The target was an NAD(P)H-dependent oxidoreductase from Micrococcales, possibly a single domain of it.

Target sequence: MAVNILVIIGHPIQDSFNHALARAYADAARTHGAEVQVIDLATDATPDHPRERSDVRLPRSDREIDLDEHVRDYAERLRTADHIALFYPMWWGTYPAVLKQFFDRVLLSGDAYASRVHSSSWIRGLRGRTARIVHTADSPRLFTWLAYRDSSISSVKTATLWYTGIRTIGVRYLAPVRSSSPERRRRWLTRIARDGVADAKRRPEPGKSMAHARDLLST

Starting minibinder sequence: SVLRRLAEAFERALDAGDARALDELYEALLLFGESGLASPSQAADIAELVAISNDAEDGFEAIENGDDYPAQRAVWDEWERRFRRKLREVRRTQ

Predicted starting complex, target first:
């Protein structure tokens, strides 16, 4: 039983340290039997930011324009995945614009979540999936912790993943990258590779549904 | 002295919770220490302030779960206690 892992590299610039970390993770996970797909937001076709309301939801009828082909592909990869490994740097206390663009275009209303009528609750369309966050920062954590707490983590872990039903099983905060020695970077790569092995061997969560969130609504 | 004035500014920034001021003051501390203008006693004081701060970075790295808030808080609190104690010593002696 192979674990399906989706690696998302949320760094807009090729050959970043996030790319090296993601490669180490993916190679280790594959070696230990995981099926690993990679979305690299630096090089892969990434849908433009939303320009219309229909860019952030599933088509409501056969008369509406179909999803962009890349949006459909990425949403399907998310739905198929058992586990998501997300790699990104802290930019401006959060994360790079390209990662937000991915979330806005791919985590579609009606698919990744759906509102219940007459309730403050909602359907979490990606429940039954897990995630790991590998977060990097250029600056020492001492002062960024005081200024931002964990905004770059909580905006992803809670405000994005948890909202759609994805349970985060681990968070790595790697800092300071800019002043790190080659030896420290090697230690980080080794640690992240071990995370890949662990995630490849972990049993998938129960409760994964292939249905769109809106198809699970009731009145 | 320069170091005494820096120590006073650090305490004000800590009292205010002013992370940007702390970061700028820490850079200024490092620059003064590398300038060649610090006396031997000033250099020793700067080295101790830097060591206290490096211990905090090591503490953050040792946390197994990157979002363990109680552990992170403990690292910060220990750093602040040690750093403030040293700042007071600097103010008395510089």
């Amino acid at each position: 039983m192979a674990v399906n892992i989706l690696v998302i590299i949320g760094h807009p610039i090729q050959d970043s340290f996030n790319h090296a970390l993601a490669r180490a993770y993916a190679d280790a996970a594959r070696t230990h039997g995981a099926e690993v797909q990679v979305i690299d937001l630096a090089t892969d076709a990434t849908p433009d930011h939303p320009r219309e309301r229909s860019d952030v939801r599933l088509p409501r009828s056969d008369r509406e324009i179909d999803l962009d082909e890349h949006v459909r592909d990425y949403a399907e990869r998310l739905r198929t995945a058992d586990h998501i490994a997300l790699f990104y740097p802290m930019w401006w206390g959060t994360y790079p614009a390209v990662l937000k663009q991915f979330f806005d275009r791919v985590l579609l209303s009606g698919d990744a979540y759906a509102s219940r009528v007459h309730s403050s609750s909602w359907i979490r369309g990606l429940r039954g999936r897990t995630a790991r966050i590998v977060h990097t920062a250029d600056s020492p954590r001492l002062f960024t912790w005081l200024a931002y707490r964990d905004s770059s983590i909580s905006s992803v872990k809670t405000a994005t993943l948890w909202y759609t039903g994805i349970r985060t099983i681990g968070v790595r905060y790697l800092a300071p990258v800019r002043s790190s020695s080659p030896e420290r970077r090697r230690r980080w790569l080794t640690r992240i590779a071990r995370d890949g092995v662990a995630d490849a061997k972990r049993r998938p969560e129960p409760g994964k549904s292939m249905a769109h969130a809106r198809d699970l609504l009731s009145t | 002295s320069v170091l005494r004035r820096l120590a006073e500014a650090f305490e004000r920034a800590l009292d205010a919770g002013d992370a940007r001021a702390l970061d700028e003051l820490y850079e200024a501390l490092l620059l003064f220490g590398e300038s060649g203008l610090a006396s031997p006693s000033q250099a020793a004081d700067i080295a101790e302030l830097v060591a206290i701060s490096n211990d905090a970075e090591d503490g953050f790295e040792a946390i197994e779960n990157g979002d363990d808030y109680p552990a992170q808080r403990a690292v910060w609190d220990e750093w602040e206690r040690r750093f403030r104690r040293k700042l007071r010593e600097v103010r008395r002696t510089q």

All structures and binding effects described here were predicted by computation, and none was measured.

The first design changed the binder's glycine 17 to aspartate, aspartate 23 to arginine and serine 53 to phenylalanine. Asp23 had rested against the target's Phe143, while Gly17 and Ser53 had only grazed its Leu146 and Leu142, respectively. The design came out ahead of the start in the prediction, and all three replacements were carried forward. Phe53 now lay against the target's Leu142 and Phe143, Asp17 reached Leu146, and Arg23 stayed on Phe143. Covering two hydrophobic side chains with an aromatic ring plausibly helped, though no single replacement could be credited.

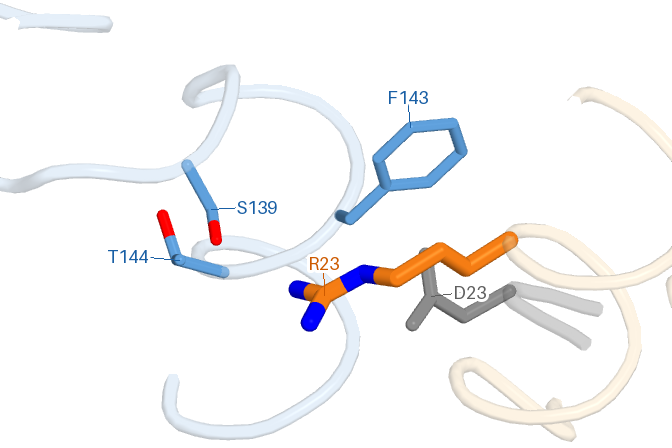
Aspartate 23 to arginine, with the old side chain in gray, the new one in orange and the target's Ser139, Phe143 and Thr144 in blue. Dashes in these pictures mark polar contacts in a single prediction; the discussion ignores those that don't recur across predictions.

The second design changed glutamate 57 to serine and glutamate 61 to leucine, both in the binder's third helix. Glu57 had hydrogen-bonded to the target's backbone at Arg141 and Leu142, and Glu61 had formed a salt bridge with its Arg184 and hydrogen bonds with Trp188 and Arg191. The result was a large predicted loss. The binder could not be placed reliably, perhaps because two carboxylates suited to this arginine-rich surface had gone at once.

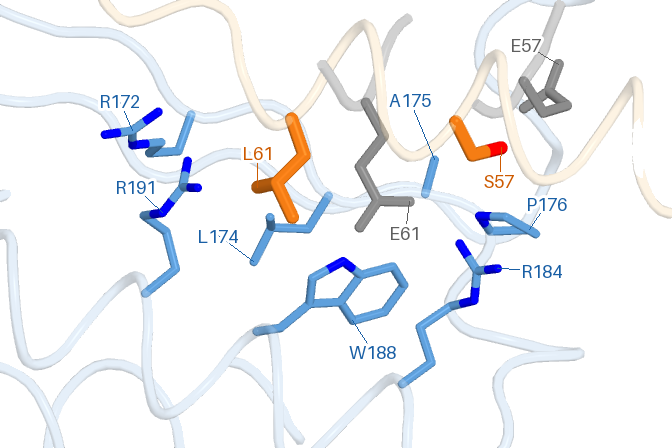
Glutamate 57 to serine and glutamate 61 to leucine, with the target's Pro176, Arg184, Trp188 and Arg191.

Next came glycine 66 to aspartate, tryptophan 76 to phenylalanine and tryptophan 79 to phenylalanine. Gly66, in a binder loop, had bonded through its backbone to the target's Arg141 and Val171. Both tryptophans had touched the target's Leu142, and Trp76 also its Trp145 and Leu146. The prediction was about level with the best design so far, and the replacements were not kept. Asp66 preserved the backbone bonds and added a salt bridge to Arg141 and a hydrogen bond to the target's Tyr173 backbone, while both phenylalanines kept the old partners. Gains and costs may have cancelled.

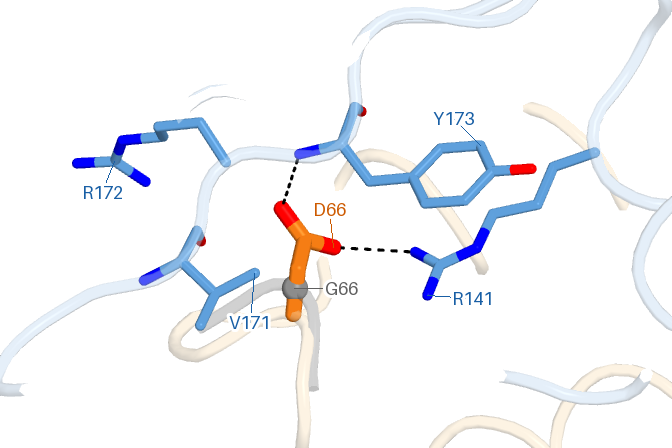
Glycine 66 to aspartate, with the target's Arg141, Val171, Arg172 and Tyr173.

The fourth design combined arginine 23 to glutamate, glutamate 57 to leucine and phenylalanine 60 to leucine. On the target, Arg23 had touched Phe143, Glu57 had held the backbone of Arg141 and Leu142, and Phe60 had lain against Arg141, Leu142 and Trp145. It came out far behind in the prediction. No dependable arrangement of the complex emerged. Leucine's inability to make glutamate's hydrogen bonds was one possible cause, and the missing ring at position 60 another.

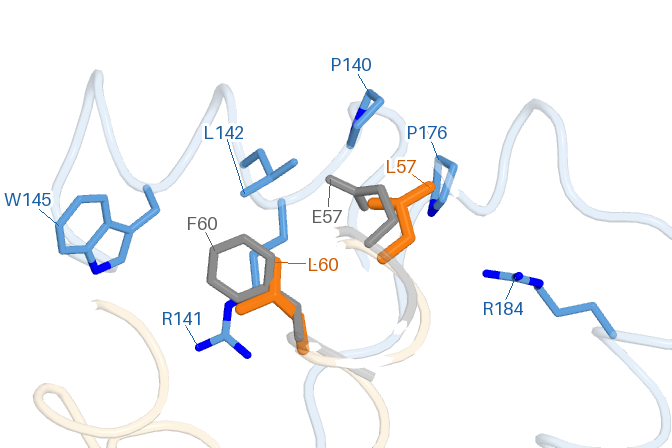
Glutamate 57 to leucine and phenylalanine 60 to leucine, with the target's Pro140, Arg141, Leu142 and Trp145.

The fifth design changed only glutamate 61 to aspartate, shortening the side chain that had paired with the target's Arg184 and bonded to its Trp188. This brought a predicted gain and became the best design so far. Asp61 kept the Trp188 bond but paired with the target's Arg191, while the binder's Asp58 took up Arg184. The shorter acid probably helped by allowing each arginine its own partner.

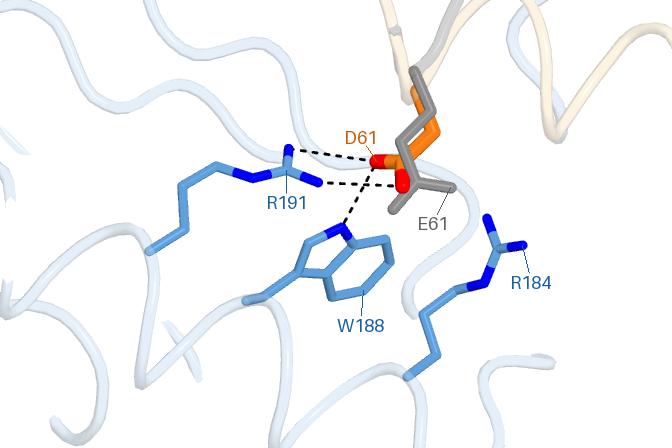
Glutamate 61 to aspartate, with the target's Arg184, Trp188 and Arg191.

The sixth design changed alanine 19 to leucine, phenylalanine 53 to glutamate and glutamine 72 to tyrosine. Ala19 had sat against the target's Leu146 and Ala147, Phe53 against its Leu142 and Phe143, and Gln72 against its Arg141 and Trp145. A large predicted loss followed. With the binder's position uncertain, there were no contacts to explain it, though crowding at position 19 or 72 and a charge beside hydrophobic residues were all plausible.

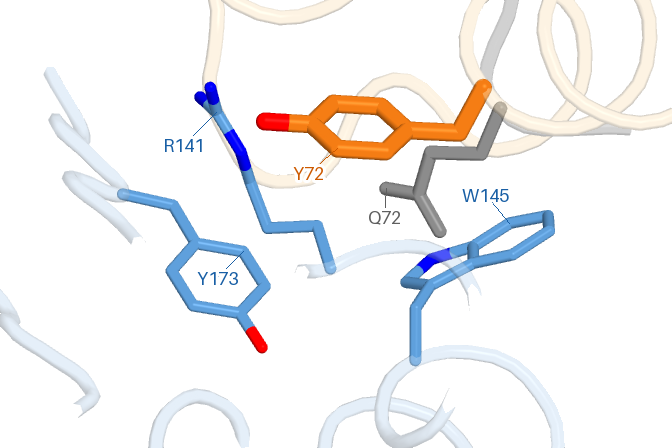
Glutamine 72 to tyrosine, with the target's Arg141, Trp145 and Tyr173.

Arginine 23 to histidine was then paired with phenylalanine 53 to lysine. Both old residues had touched the target's Phe143, and Phe53 also its Leu142. The pair fell far behind in the prediction. His23 stayed on Phe143, but Lys53 met the target's Pro140 instead, and the binder's Ala56 lost Leu142. Uncovering the hydrophobic patch was a likely cost, although the two replacements were not separated.

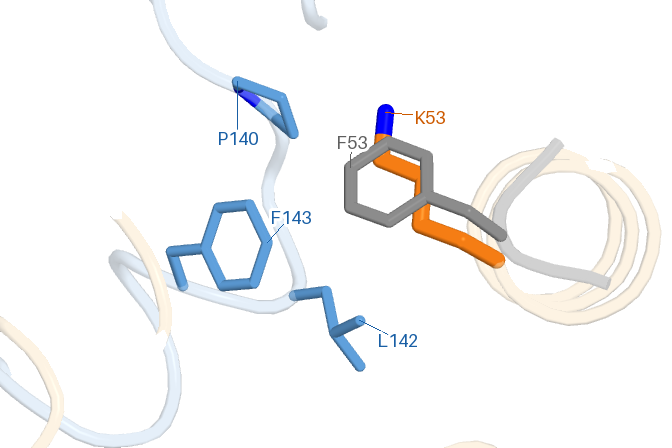
Phenylalanine 53 to lysine, with the target's Pro140, Leu142 and Phe143.

The eighth design changed aspartate 61 to serine. Asp61 had hydrogen-bonded to the target's Trp188 and held its Arg191 by a salt bridge and a backbone hydrogen bond. The predicted loss was large. Ser61 gave up these contacts for a hydrogen bond to the target's Arg184, suggesting that a small neutral hydroxyl could not stand in for a carboxylate here.

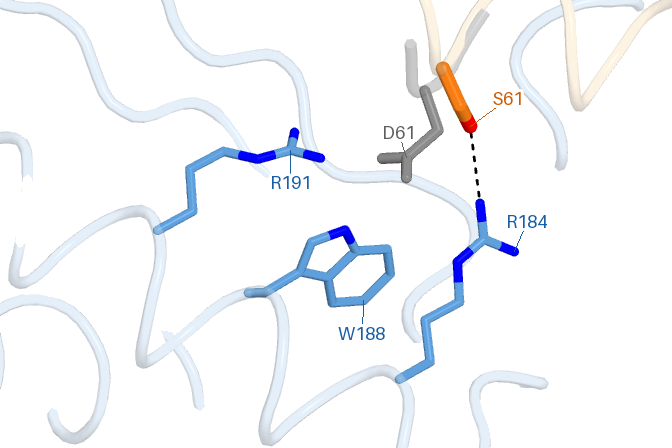
Aspartate 61 to serine, with the target's Arg184, Trp188 and Arg191.

The ninth design carried phenylalanine 53 to arginine, glutamine 72 to leucine and tryptophan 79 to phenylalanine. Both aromatic residues had leaned on the target's Leu142, and Gln72 had hydrogen-bonded to its Trp145. In the prediction it landed far behind the best design so far. The model found no trustworthy placement. A charge facing a nonpolar patch, or the loss of glutamine's amide, could have been responsible.

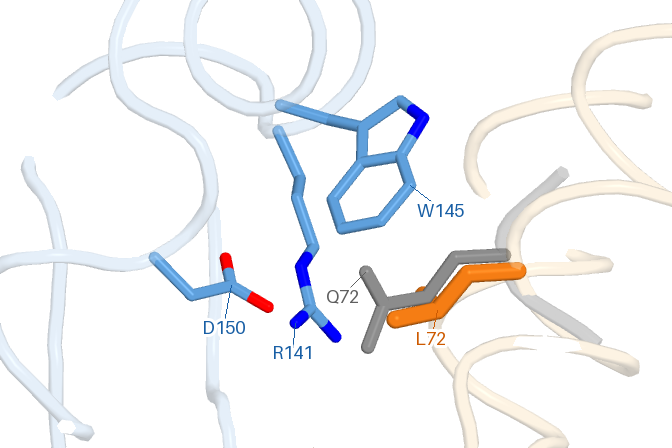
Glutamine 72 to leucine, with the target's Arg141, Trp145 and Asp150.

Phenylalanine 60 to methionine and tryptophan 79 to isoleucine were tried together next. Both rings had touched the target's Leu142, with Phe60 also reaching its Arg141 and Trp145. The outcome was a large predicted loss. The complex was too uncertain to read contacts from, but a flexible chain and a short branched one may have covered Leu142 less well than flat rings.

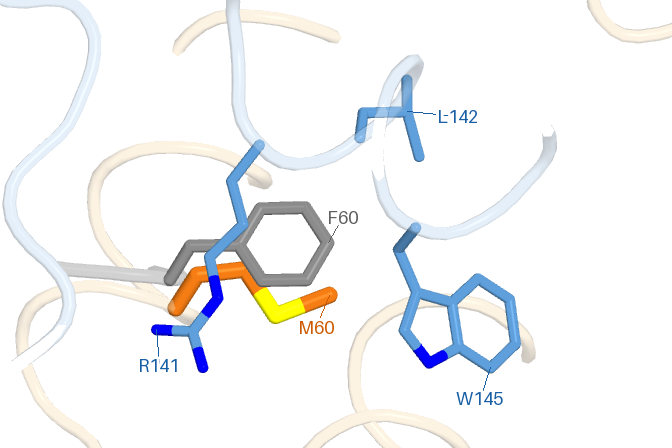
Phenylalanine 60 to methionine, with the target's Arg141, Leu142 and Trp145.

The eleventh design changed arginine 23 to methionine and glycine 66 to glutamine. Arg23 had rested on the target's Phe143, and the Gly66 backbone had bonded to its Arg141 and Val171. This design came out far behind in the prediction. Met23 kept Phe143, and Gln66 spread over the target's Val171, Arg172 and Tyr173, but the binder's Glu64 lost its salt bridge to Arg172 and Gln72 left Arg141. Those losses may have mattered. Glycine itself did not appear essential, since the design containing Asp66 had held level.

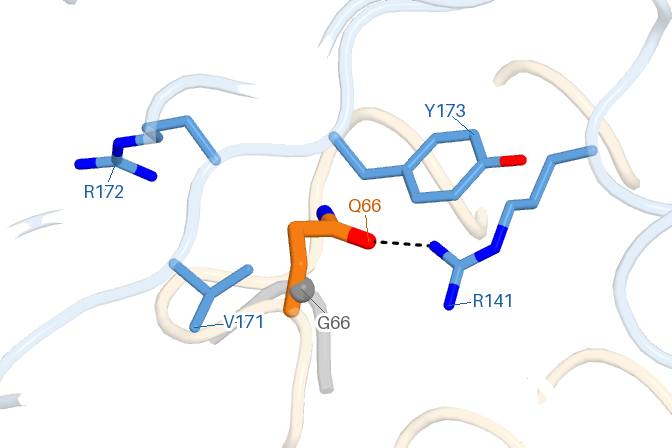
Glycine 66 to glutamine, with the target's Arg141, Val171, Arg172 and Tyr173.

The twelfth design made one replacement, phenylalanine 53 to leucine, where the ring had covered the target's Leu142 and Phe143. It produced a large predicted loss. Leu53 still touched both and added the target's Pro140, while the binder's Glu64 lost a backbone hydrogen bond to the target's Arg172. Hydrophobic character alone seemed insufficient, and the ring's size and flat shape probably mattered.

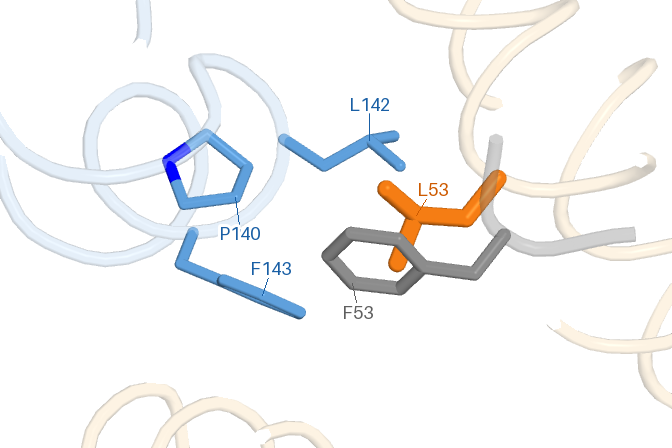
Phenylalanine 53 to leucine, with the target's Pro140, Leu142 and Phe143.

Glutamine 72 to tyrosine was then tried alone. From the binder's fourth helix, Gln72 had touched the target's Arg141 and Trp145 and hydrogen-bonded to the latter. The prediction put the design far behind. Tyr72 touched the same residues but bonded to Arg141 instead, so the lost Trp145 bond or the added bulk was the likely cost.

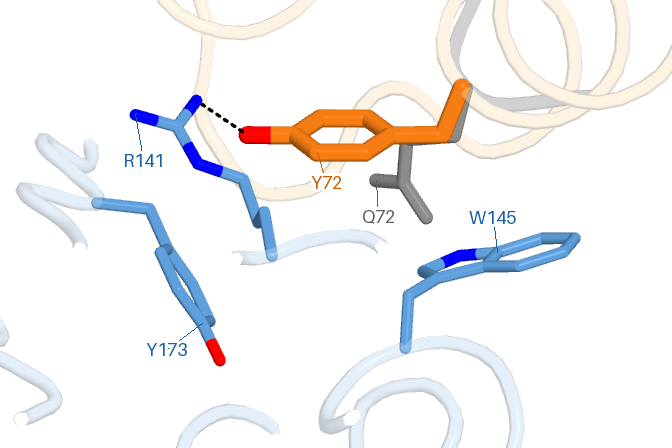
Glutamine 72 to tyrosine, shown with Arg141, Trp145 and Tyr173 of the target.

The fourteenth design joined phenylalanine 53 to tyrosine with glutamine 72 to lysine. Phe53 had covered the target's Leu142 and Phe143, and Gln72 had met its Arg141 and Trp145. Together they gave a large predicted loss. Tyr53 kept both partners, and Lys72 gained a salt bridge to the target's Asp150 but lost Arg141 and the hydrogen bond to Trp145. Either that exchange or a hydroxyl near the hydrophobic patch may have been unfavorable.

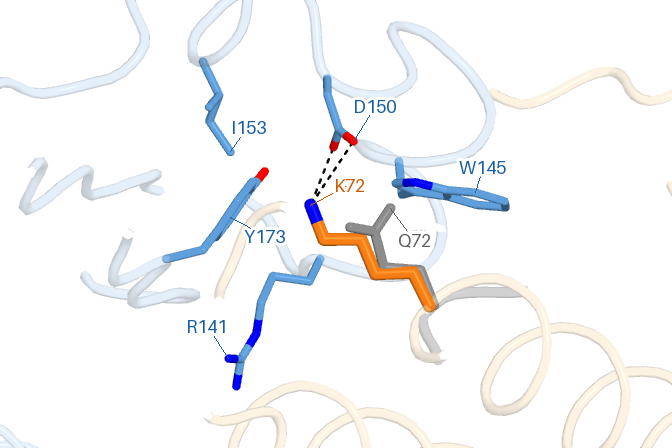
Glutamine 72 to lysine, with the target's Arg141, Trp145 and Asp150.

The fifteenth design changed phenylalanine 53 to aspartate, again opposite the target's Leu142 and Phe143. It finished far behind in the prediction. Asp53 touched only Leu142, and the binder's Leu22 also lost Phe143. A short, charged side chain presumably covered the patch poorly and was costly to remove from water.

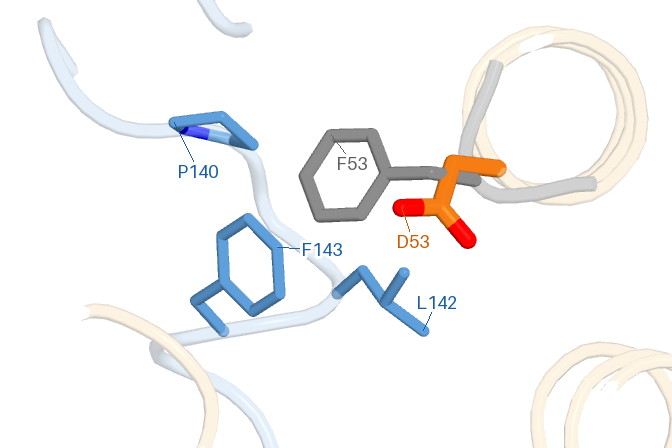
Phenylalanine 53 to aspartate, with the target's Pro140, Leu142 and Phe143.

Tryptophan 76 to phenylalanine was next tested by itself. Trp76, in the binder's fourth helix, had spanned the target's Leu142, Trp145 and Leu146. The replacement gave a predicted loss. Phe76 kept the same partners, so the contacts did not explain it, although the smaller ring may have filled the space less completely.

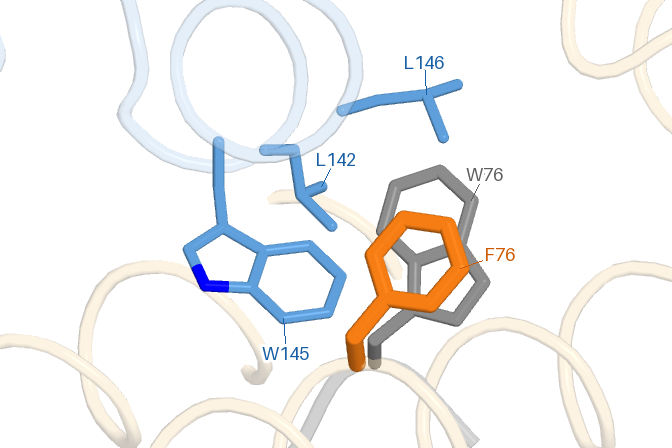
Tryptophan 76 to phenylalanine, with the target's Leu142, Trp145 and Leu146.

The seventeenth design changed leucine 25 to alanine and tryptophan 79 to phenylalanine. Leu25, in the binder's second helix, had made no lasting contact with the target, and Trp79 had touched the target's Leu142. The design came out ahead in the prediction, and both replacements were kept. Ala25 likewise made no lasting contact, and Phe79 stayed on Leu142. Elsewhere, the binder's Asp17 regained the target's Leu146, and Asp61 lost its backbone bond to the target's Arg191. These shifts did not clearly explain the gain. The helices may have settled together better, but neither replacement was tested alone.

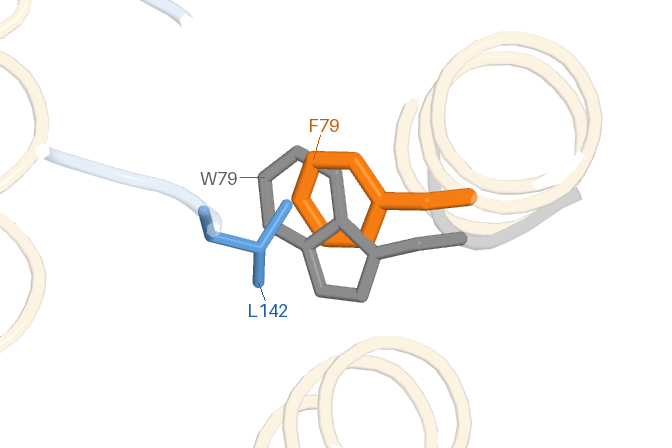
Tryptophan 79 to phenylalanine, with the target's Leu142.

The eighteenth design changed leucine 22 to asparagine, aspartate 61 to tryptophan and phenylalanine 79 to glutamine. On the target, Leu22 had touched Phe143, Asp61 had held Trp188 and Arg191, and Phe79 had met Leu142. A large predicted loss resulted. No reliable complex was obtained, possibly because two hydrophobic side chains and a salt-bridging acid were removed together.

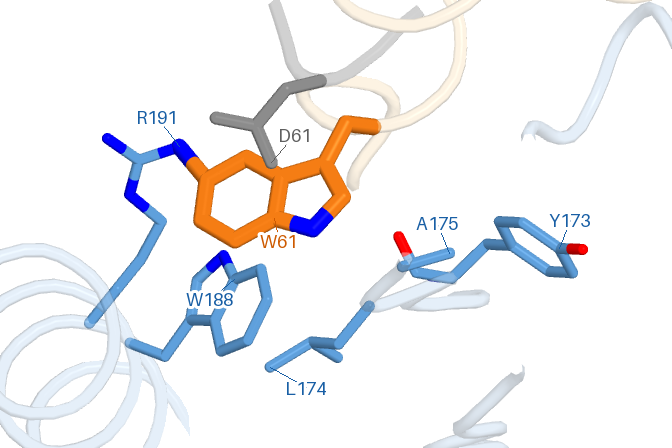
Aspartate 61 to tryptophan, with the target's Tyr173, Trp188 and Arg191.

The seventeenth design was the best overall and came out far ahead of the start in the prediction. It carried glycine 17 to aspartate, aspartate 23 to arginine, leucine 25 to alanine, serine 53 to phenylalanine, glutamate 61 to aspartate and tryptophan 79 to phenylalanine.

Final sequence: SVLRRLAEAFERALDADDARALREAYEALLLFGESGLASPSQAADIAELVAIFNDAEDGFDAIENGDDYPAQRAVWDEFERRFRRKLREVRRTQ

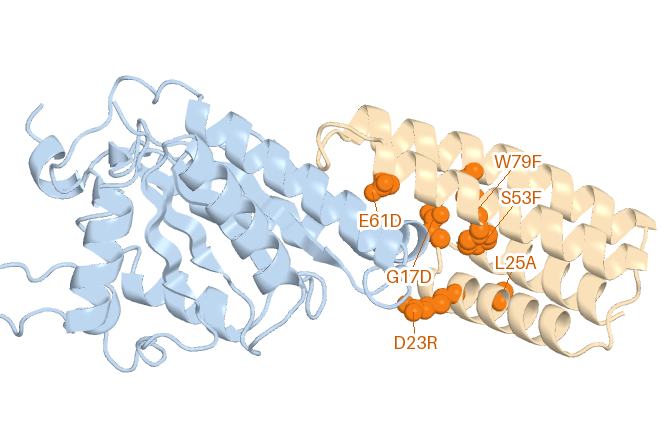
The whole final complex, with the target in pale blue, the binder in pale orange and the side chains that differ from the start as orange spheres.

The predictions favored a binder that covered the target's Leu142, Phe143, Trp145 and Leu146 with aromatic side chains. Single replacements supported phenylalanine over leucine or aspartate at binder position 53, and tryptophan over phenylalanine at 76. The binder's Ala19, Leu22, Tyr26, Ala56, Phe60 and Phe79 extended this cover, though their individual contributions were not isolated.

Around that patch, the predictions favored particular polar side chains: aspartate at binder position 61, facing the target's Trp188 and Arg191, and glutamine at 72, hydrogen-bonded to its Trp145. The best design also kept Glu57 on the target's backbone at Arg141 and Leu142, and Glu64 and Gly66 along its strand at Val171 and Arg172, though the evidence for these was less direct. The predictions disfavored charge or a smaller side chain at position 53, removal of the acid at 61, and tyrosine at 72. Additional contacts, even new salt bridges, did not reliably bring a predicted gain.